Mutating a helical minibinder against ribosomal protein uL29c

The target is uL29c, a protein of the large ribosomal subunit. The site is a stretch of helix and the loop that follows it.

Target sequence: MTLPKILDVIQMDDSSLSEEIIAIKRQLFDLRLKRATRQDFKPHLFKHSKHRLAQLLTVEKSRAQSN

Starting binder, 88 residues: MSEFEREVDRAARRFIRRSIEELRREREEGGGLSSEERRARLRYKIRRERDIVRRQFRERGGPEAAREAVERFERLMRIFREFLRDLQ

The predicted pose of the binder on its target:
């Protein structure tokens, strides 16, 4: 599994960007809950999800500043 | 992972699922509660559920089991509250 490229994120419209941010936050919550309850999970998903969230938030912030 | 820990986790997950469903329903109905009122209501519901967990585990395993169950439940609720805060 490879980390998503920032180019894919900058092509999202505002509605899709917002939906994806929420989806990643839900993924991170599920992973934190699994870790806290010691259920099996794939640790690399934590790294990938955090990285993708950072990319999404960077683009969101950039768009907010252009107004 | 022990049966005790699994039982605490199951109770917490059920509460989390129920709470998310209630919040979603409130948003769809155009709820009359402010953000502050929603937060206060959630804190109350978490305290109430914590007390139920305390009682259940005290009856089965005494004060030590109750303390451990509450500690675990509260740790999971902290994660849940952080998640809800991040969504705002």
């Amino acid at each position: 599994m490879t980390l998503p490229k920032i180019l894919d994120v900058i092509q999202m419209d505002d509605s899709s960007l917002s939906e994806e941010i929420i989806a990643i936050k839900r993924q991170l919550f599920d992973l934190r809950l699994k870790r806290a309850t010691r259920q099996d999970f794939k640790p690399h998903l934590f790294k990938h999800s955090k990285h993708r969230l950072a990319q999404l938030l960077t683009v969101e912030k950039s768009r907010a500043q252009s107004n | 992972m022990s049966e005790f820990e699994r039982e605490v986790d199951r109770a917490a997950r059920r509460f989390i699922r129920r709470s998310i469903e209630e919040l979603r329903r409130e948003r769809e109905e155009g709820g009359g509660l402010s953000s502050e009122e929603r937060r206060a209501r959630l804190r109350y519901k978490i305290r109430r559920e914590r007390d139920i967990v305390r009682r259940q585990f005290r009856e089965r395993g005494g004060p030590e089991a109750a303390r451990e169950a509450v500690e675990r439940f509260e740790r999971l609720m902290r994660i849940f509250r952080e998640f809800l805060r991040d969504l705002q």

The site comprises target Lys25, Arg26, Phe29, Arg32, Leu33, Lys34, Ala36 and Thr37 in the helix and Gln39 in the loop, and the binder meets it with helices 1 and 3. All structures and binding effects described here are computed, and nothing has been measured. Each trial mutates the parent sequence, meaning the best design so far.

Trial 1 is D9A+R75K+F83V. Binder Asp9, in helix 1, rests on target Thr37. In helix 3, Arg75 grazes target Ala36, and Phe83 lies against target Lys25, Arg26 and Phe29. Predicted affinity falls sharply, and no reliable bound arrangement emerges. Shrinking the ring at 83 is a plausible cause, though it is not tested separately.

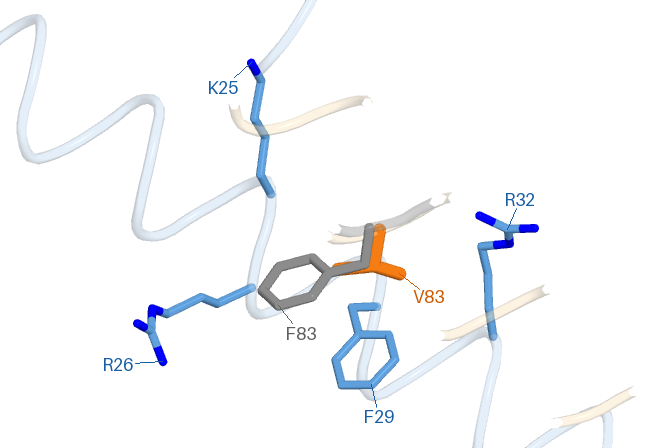
F83V overlaid on the parent's pose near target Lys25, Arg26, Phe29 and Arg32, with the old side chain gray, the new one orange and target residues blue. Dashes in these pictures mark polar contacts in a single prediction; a bond that most other predictions lack is treated as absent in the text.

Trial 2 makes R13Y in helix 1, where the arginine only brushes target Leu33, Thr37 and Gln39. The variant comes out ahead in the prediction and becomes the parent sequence. Tyr13 packs against Leu33 and hydrogen-bonds to Gln39. A ring tipped with a hydroxyl probably suits this boundary between nonpolar and polar surface.

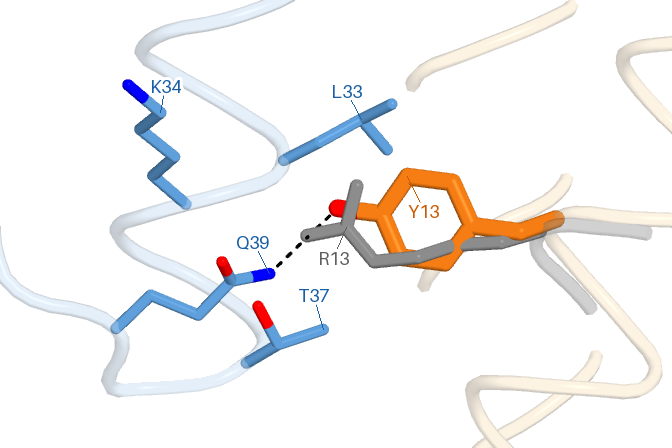
R13Y with target Leu33, Lys34, Thr37 and Gln39.

Trial 3, D9Q+Y13W+D86T, changes binder Asp9 on target Thr37, Tyr13 on target Leu33 and Gln39, and helix 3's Asp86, which has packing and a backbone hydrogen bond with target Lys25. It scores far below the parent sequence and cannot be placed with confidence. Tryptophan is bulkier and lacks the hydroxyl, but both lost carboxylates could also matter at this basic site.

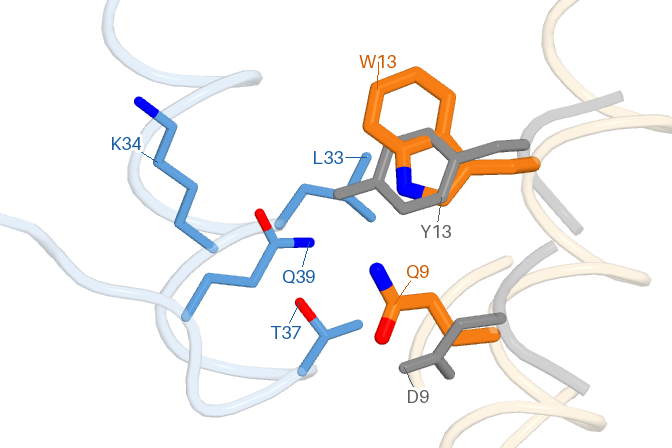
Y13W and D9Q with target Leu33, Lys34, Thr37 and Gln39.

In trial 4, D9S+Y13Q+L76D replaces the same tyrosine along with binder Asp9 and Leu76, which meet target Thr37 from helices 1 and 3. The set is predicted to be strongly deleterious, leaving no dependable pose. Removing a ring and putting a charge in place of leucine likely undermines the nonpolar packing at this end.

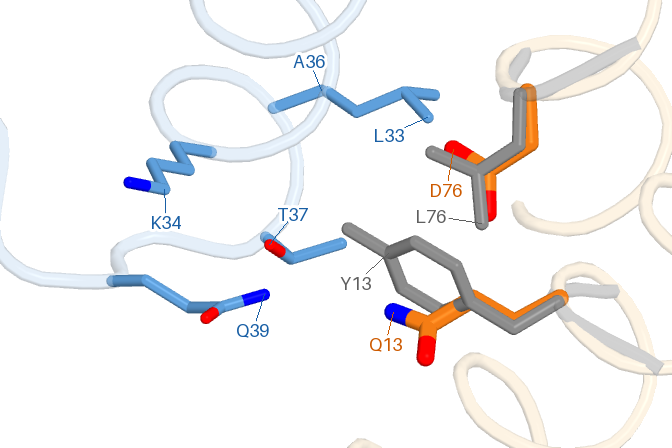
Y13Q and L76D overlaid on the parent's pose, with target Leu33, Ala36, Thr37 and Gln39.

Trial 5 is I16V alone. Binder Ile16, in helix 1, sits against target Phe29 and Leu33. The variant comes out far behind in the prediction, with its placement unresolved. Valine is just one carbon smaller, suggesting that this hydrophobic contact needs isoleucine's full reach.

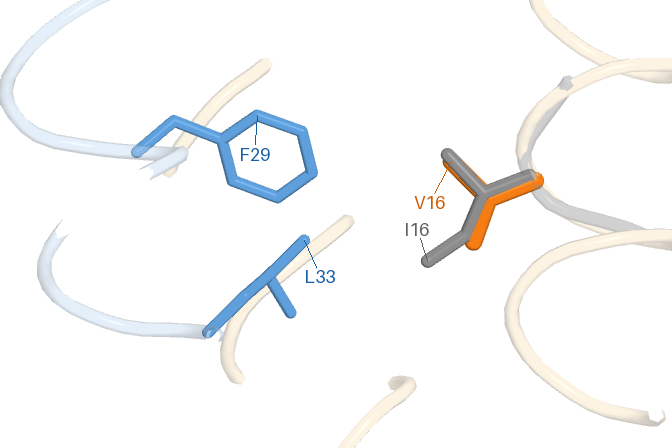
I16V overlaid on the parent's pose, with target Phe29 and Leu33.

Trial 6 tries I16L at that same contact with target Phe29 and Leu33. Predicted affinity again falls steeply, and no convincing complex forms. Leucine matches isoleucine in size but branches farther from the backbone, so shape appears to count as well as volume.

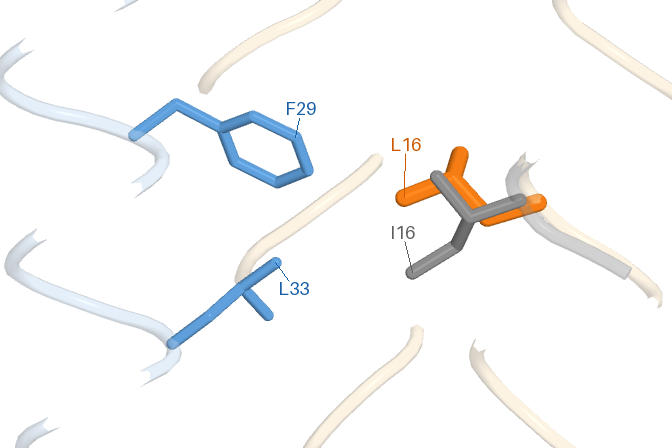
I16L overlaid on the parent's pose, with target Phe29 and Leu33.

Trial 7 combines R38Q+E74G+F83Y. Binder Arg38 in helix 2 and Glu74 in helix 3 have no lasting target contact, while Phe83 lies on target Lys25, Arg26 and Phe29. The variant scores above the parent sequence, and all three mutations are kept. Tyr83 holds the same partners, and the other two positions stay unengaged. A hydroxyl may suit the basic residues around the ring, but no new bond explains the gain, and the credit cannot be divided.

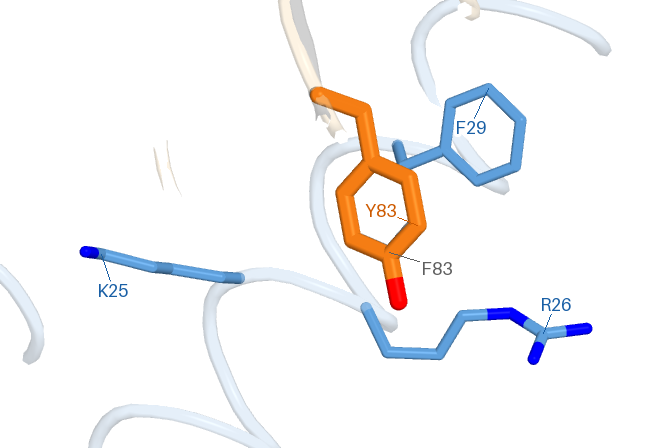
F83Y with target Lys25, Arg26 and Phe29.

Trial 8, Y83L+D86T+L87F, alters the end of helix 3, where all three old residues touch target Lys25 and Tyr83 also meets Arg26 and Phe29. The predicted loss is large, and the binder finds no trustworthy position. As in trial 1, the ring at 83 is gone, although either neighboring mutation might contribute.

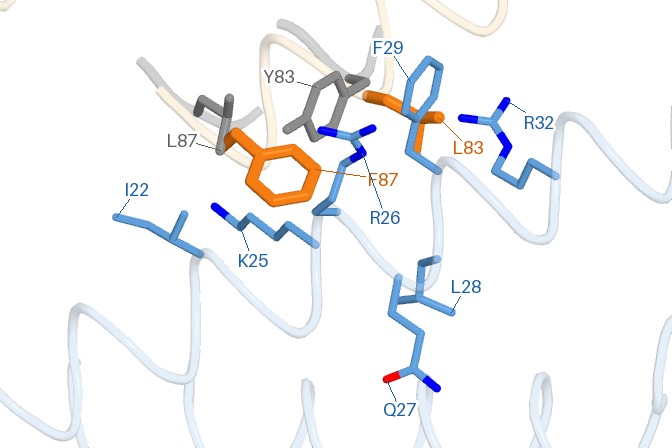
Y83L and L87F overlaid on the parent's pose, with target residues including Ile22, Lys25, Arg26 and Phe29.

Trial 9 is M1V+D86E+L87M. The binder's terminal Met1 skims target Thr37, and Asp86 and Leu87 contact target Lys25. This variant comes out behind in the prediction. Yet Val1 packs against target Arg38, Glu86 keeps the backbone hydrogen bond and forms a salt bridge with target Arg32, and Met87 reaches target Ile22 as well as Lys25. Position 86 no longer packs against Lys25, which may offset these additions.

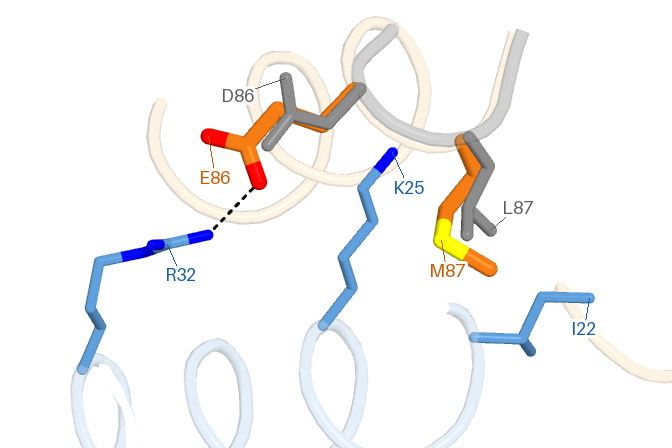
D86E and L87M with target Ile22, Lys25 and Arg32.

Trial 10 makes R72K+F80G+Y83F in helix 3. Binder Arg72 grazes target Ala36 and Thr37, Phe80 leans on target Phe29, and Tyr83 covers target Lys25, Arg26 and Phe29. It scores far below the parent sequence, with no reliable pose. Earlier parents tolerate Phe83, so suspicion falls on Gly80, which removes an aromatic contact and may loosen the helix.

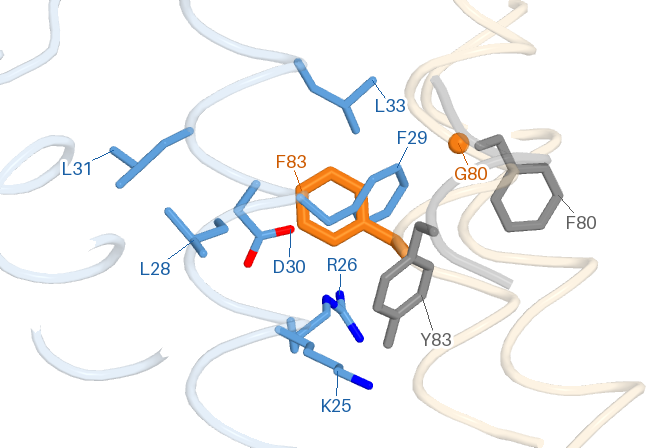
Y83F and F80G overlaid on the parent's pose, with target residues including Lys25, Arg26, Phe29 and Leu33.

In trial 11, D9Y+F80I+L87A replaces binder residues resting on target Thr37, Phe29 and Lys25, respectively. Predicted affinity falls, and the binder shifts. Tyr9 packs against target Thr37 and Arg38, binder Met1 reaches that arginine, and Tyr13 gains target Lys34 and Thr37 but loses its hydrogen bond to Gln39. Ile80 and Ala87 disengage, while binder Ile16 leaves target Phe29 and Ile79 leaves target Arg32. Gains near the loop apparently do not repay losses along the helix.

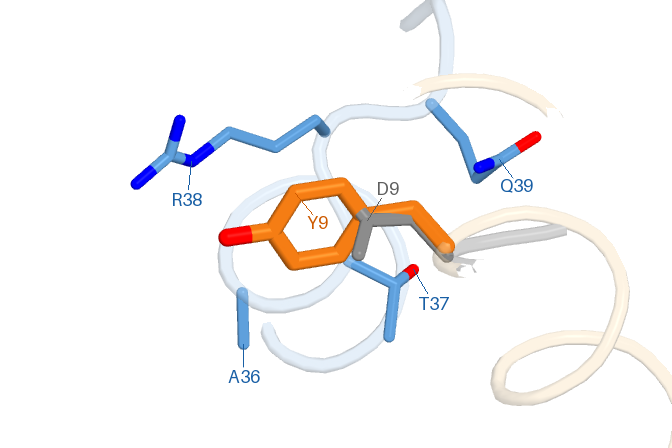
D9Y with the old binder overlaid on the new pose, near target Ala36, Thr37, Arg38 and Gln39.

Trial 12, Y83K, exchanges the ring lying on target Lys25, Arg26 and Phe29. It is predicted to be strongly deleterious, and no bound arrangement is dependable. Lysine probably both forfeits the flat packing surface and brings positive charge to an already positive patch.

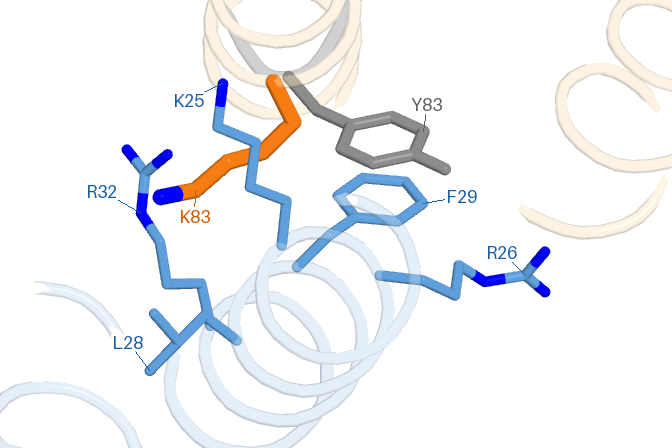
Y83K overlaid on the parent's pose, with target Lys25, Arg26, Phe29 and Arg32.

Trial 13 is D9N+L23R+R85D. Binder Asp9 touches target Thr37, whereas Leu23 in helix 1 and Arg85 in helix 3 have no regular partner on the target. Predicted affinity rises, making this the parent sequence. Asn9 stays on Thr37, Arg23 and Asp85 remain unengaged, and the unchanged binder Asp86 gains a salt bridge to target Lys25. Reversing the adjacent charge at 85 may encourage that pairing, though no variant isolates it.

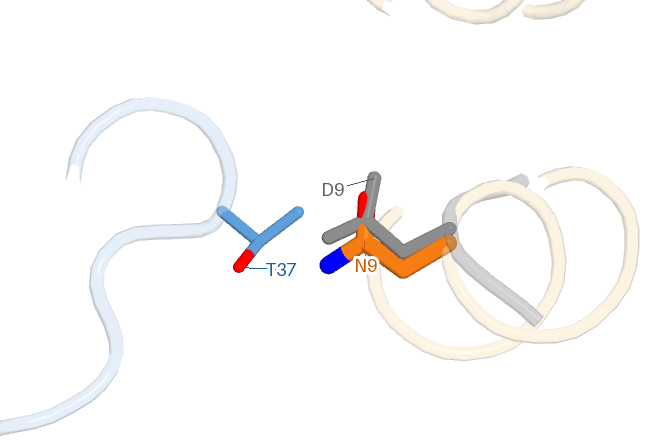
D9N with target Thr37.

Trial 14 reverses a charge in helix 2 with E59R, at a position lacking steady target contact. The mutation is predicted to be neutral and is not kept. Arg59 also stays clear of the target, which likely explains the indifference.

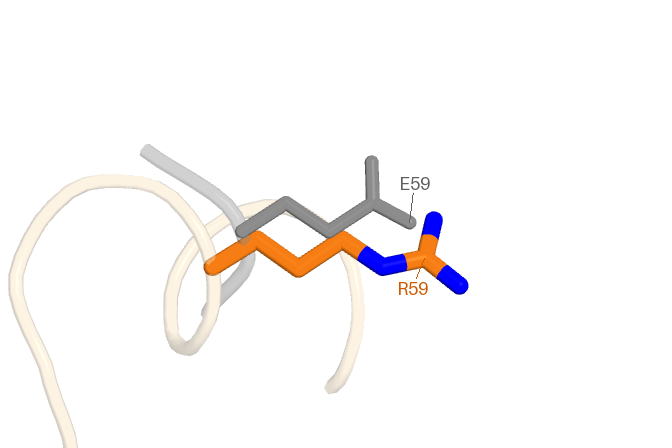
E59R, with no target residue near enough to draw.

Trial 15, F4S+S35P+G61A, changes one residue in helix 1 and two in helix 2, none consistently touching the target. It scores about level with the parent sequence, which is retained. The new residues make no lasting target contact either. Binder Arg72 gains a hydrogen bond to the backbone of target Ala36, without evident benefit.

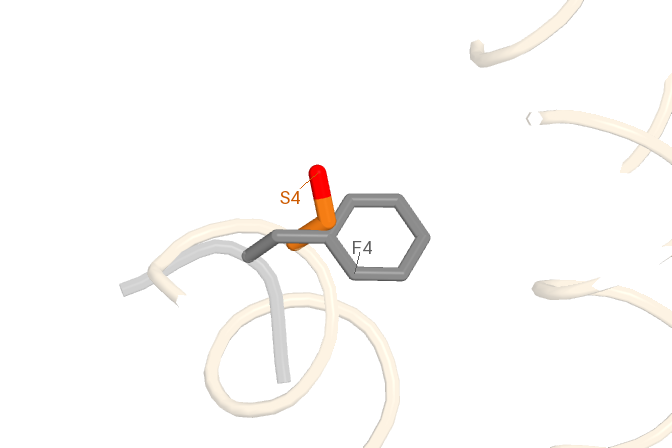
F4S, with no target residue near enough to draw.

Trial 16 combines I20V+F80Y+L87F. Binder Ile20, in helix 1, brushes target Arg26, while Phe80 meets target Phe29 and Leu87 meets target Lys25. The variant comes out far behind in the prediction and has no credible placement. A buried hydroxyl at 80 or crowding at 87 could be responsible. L87F also appears in trial 8, but never alone.

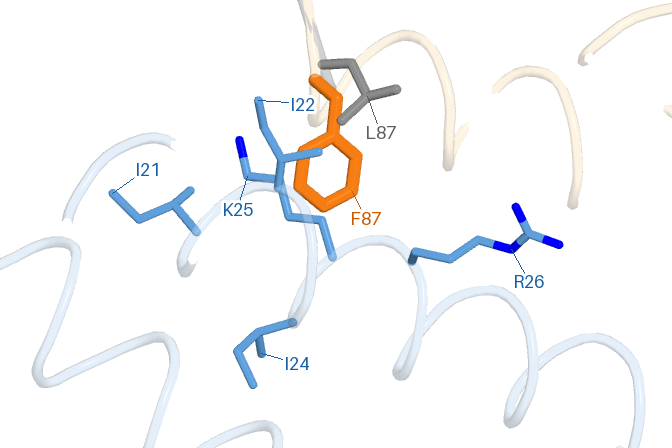
L87F overlaid on the parent's pose, with target Ile21, Ile22, Ile24, Lys25 and Arg26.

Trial 17 is D86H. Binder Asp86 now engages target Lys25 through packing, a backbone hydrogen bond and a salt bridge. Predicted affinity falls sharply. His86 retains only the backbone bond, which suggests that the small acidic side chain is an important partner for the lysine.

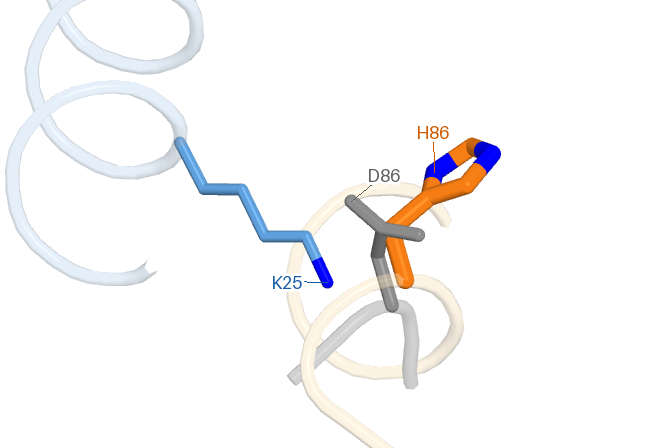
D86H with target Lys25.

Trial 18 makes E7L+I20M+R72Y. Binder Glu7, in helix 1, has no steady target partner, Ile20 skims target Arg26, and Arg72 skims target Ala36 and Thr37. Predicted affinity is about unchanged, and the parent sequence stands. Met20 packs against target Arg26 and Phe29, Leu7 stays unengaged, and Tyr72 remains peripheral. Binder Glu5 and Leu76 gain packing with target Arg38 and Ala36, respectively, and Asn9 hydrogen-bonds to the backbone of target Thr37. The contacts do not explain the lack of improvement.

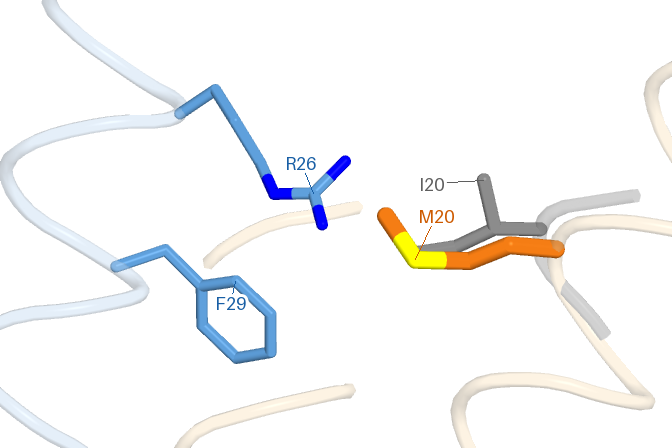
I20M with target Arg26 and Phe29.

The best design is that of trial 13, carrying D9N+R13Y+L23R+R38Q+E74G+F83Y+R85D. It scores far above the start, and its interface is predicted with confidence.

Final binder: MSEFEREVNRAAYRFIRRSIEERRREREEGGGLSSEEQRARLRYKIRRERDIVRRQFRERGGPEAAREAVERFGRLMRIFREYLDDLQ

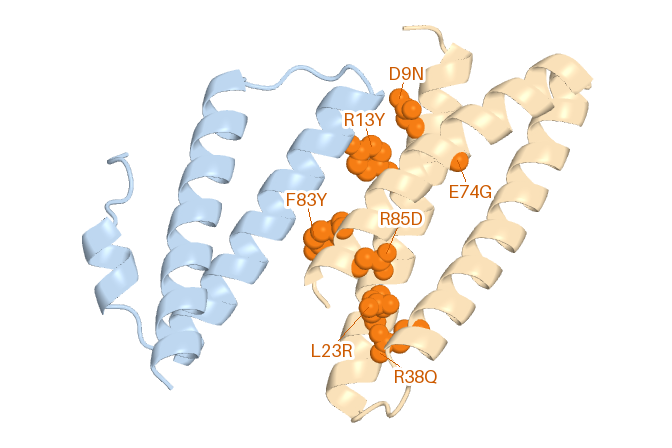
The final complex, with the target pale blue, the binder pale orange and side chains that differ from the start as orange spheres.

The predictions favor a closely fitted hydrophobic center over target Phe29 and Leu33, built from binder Ile16, Ile79 and Phe80. Around it they favor tyrosine at 13 to span target Leu33 and Gln39, an aromatic ring at 83 against target Lys25, Arg26 and Phe29, and aspartate at 86 to pair with that lysine. Binder Leu87 on target Lys25, and Met1, Asn9 and Leu76 on target Thr37, complete the interface. Evidence for those four and Phe80 comes only from combined mutations, and Ile79 is untested.

The predictions disfavor valine or leucine at 16, lysine at 83 and histidine at 86, as well as combinations that strip the ring from 80 or 83 or put aspartate at 76. They favor preserving the central fit over adding contacts at the rim.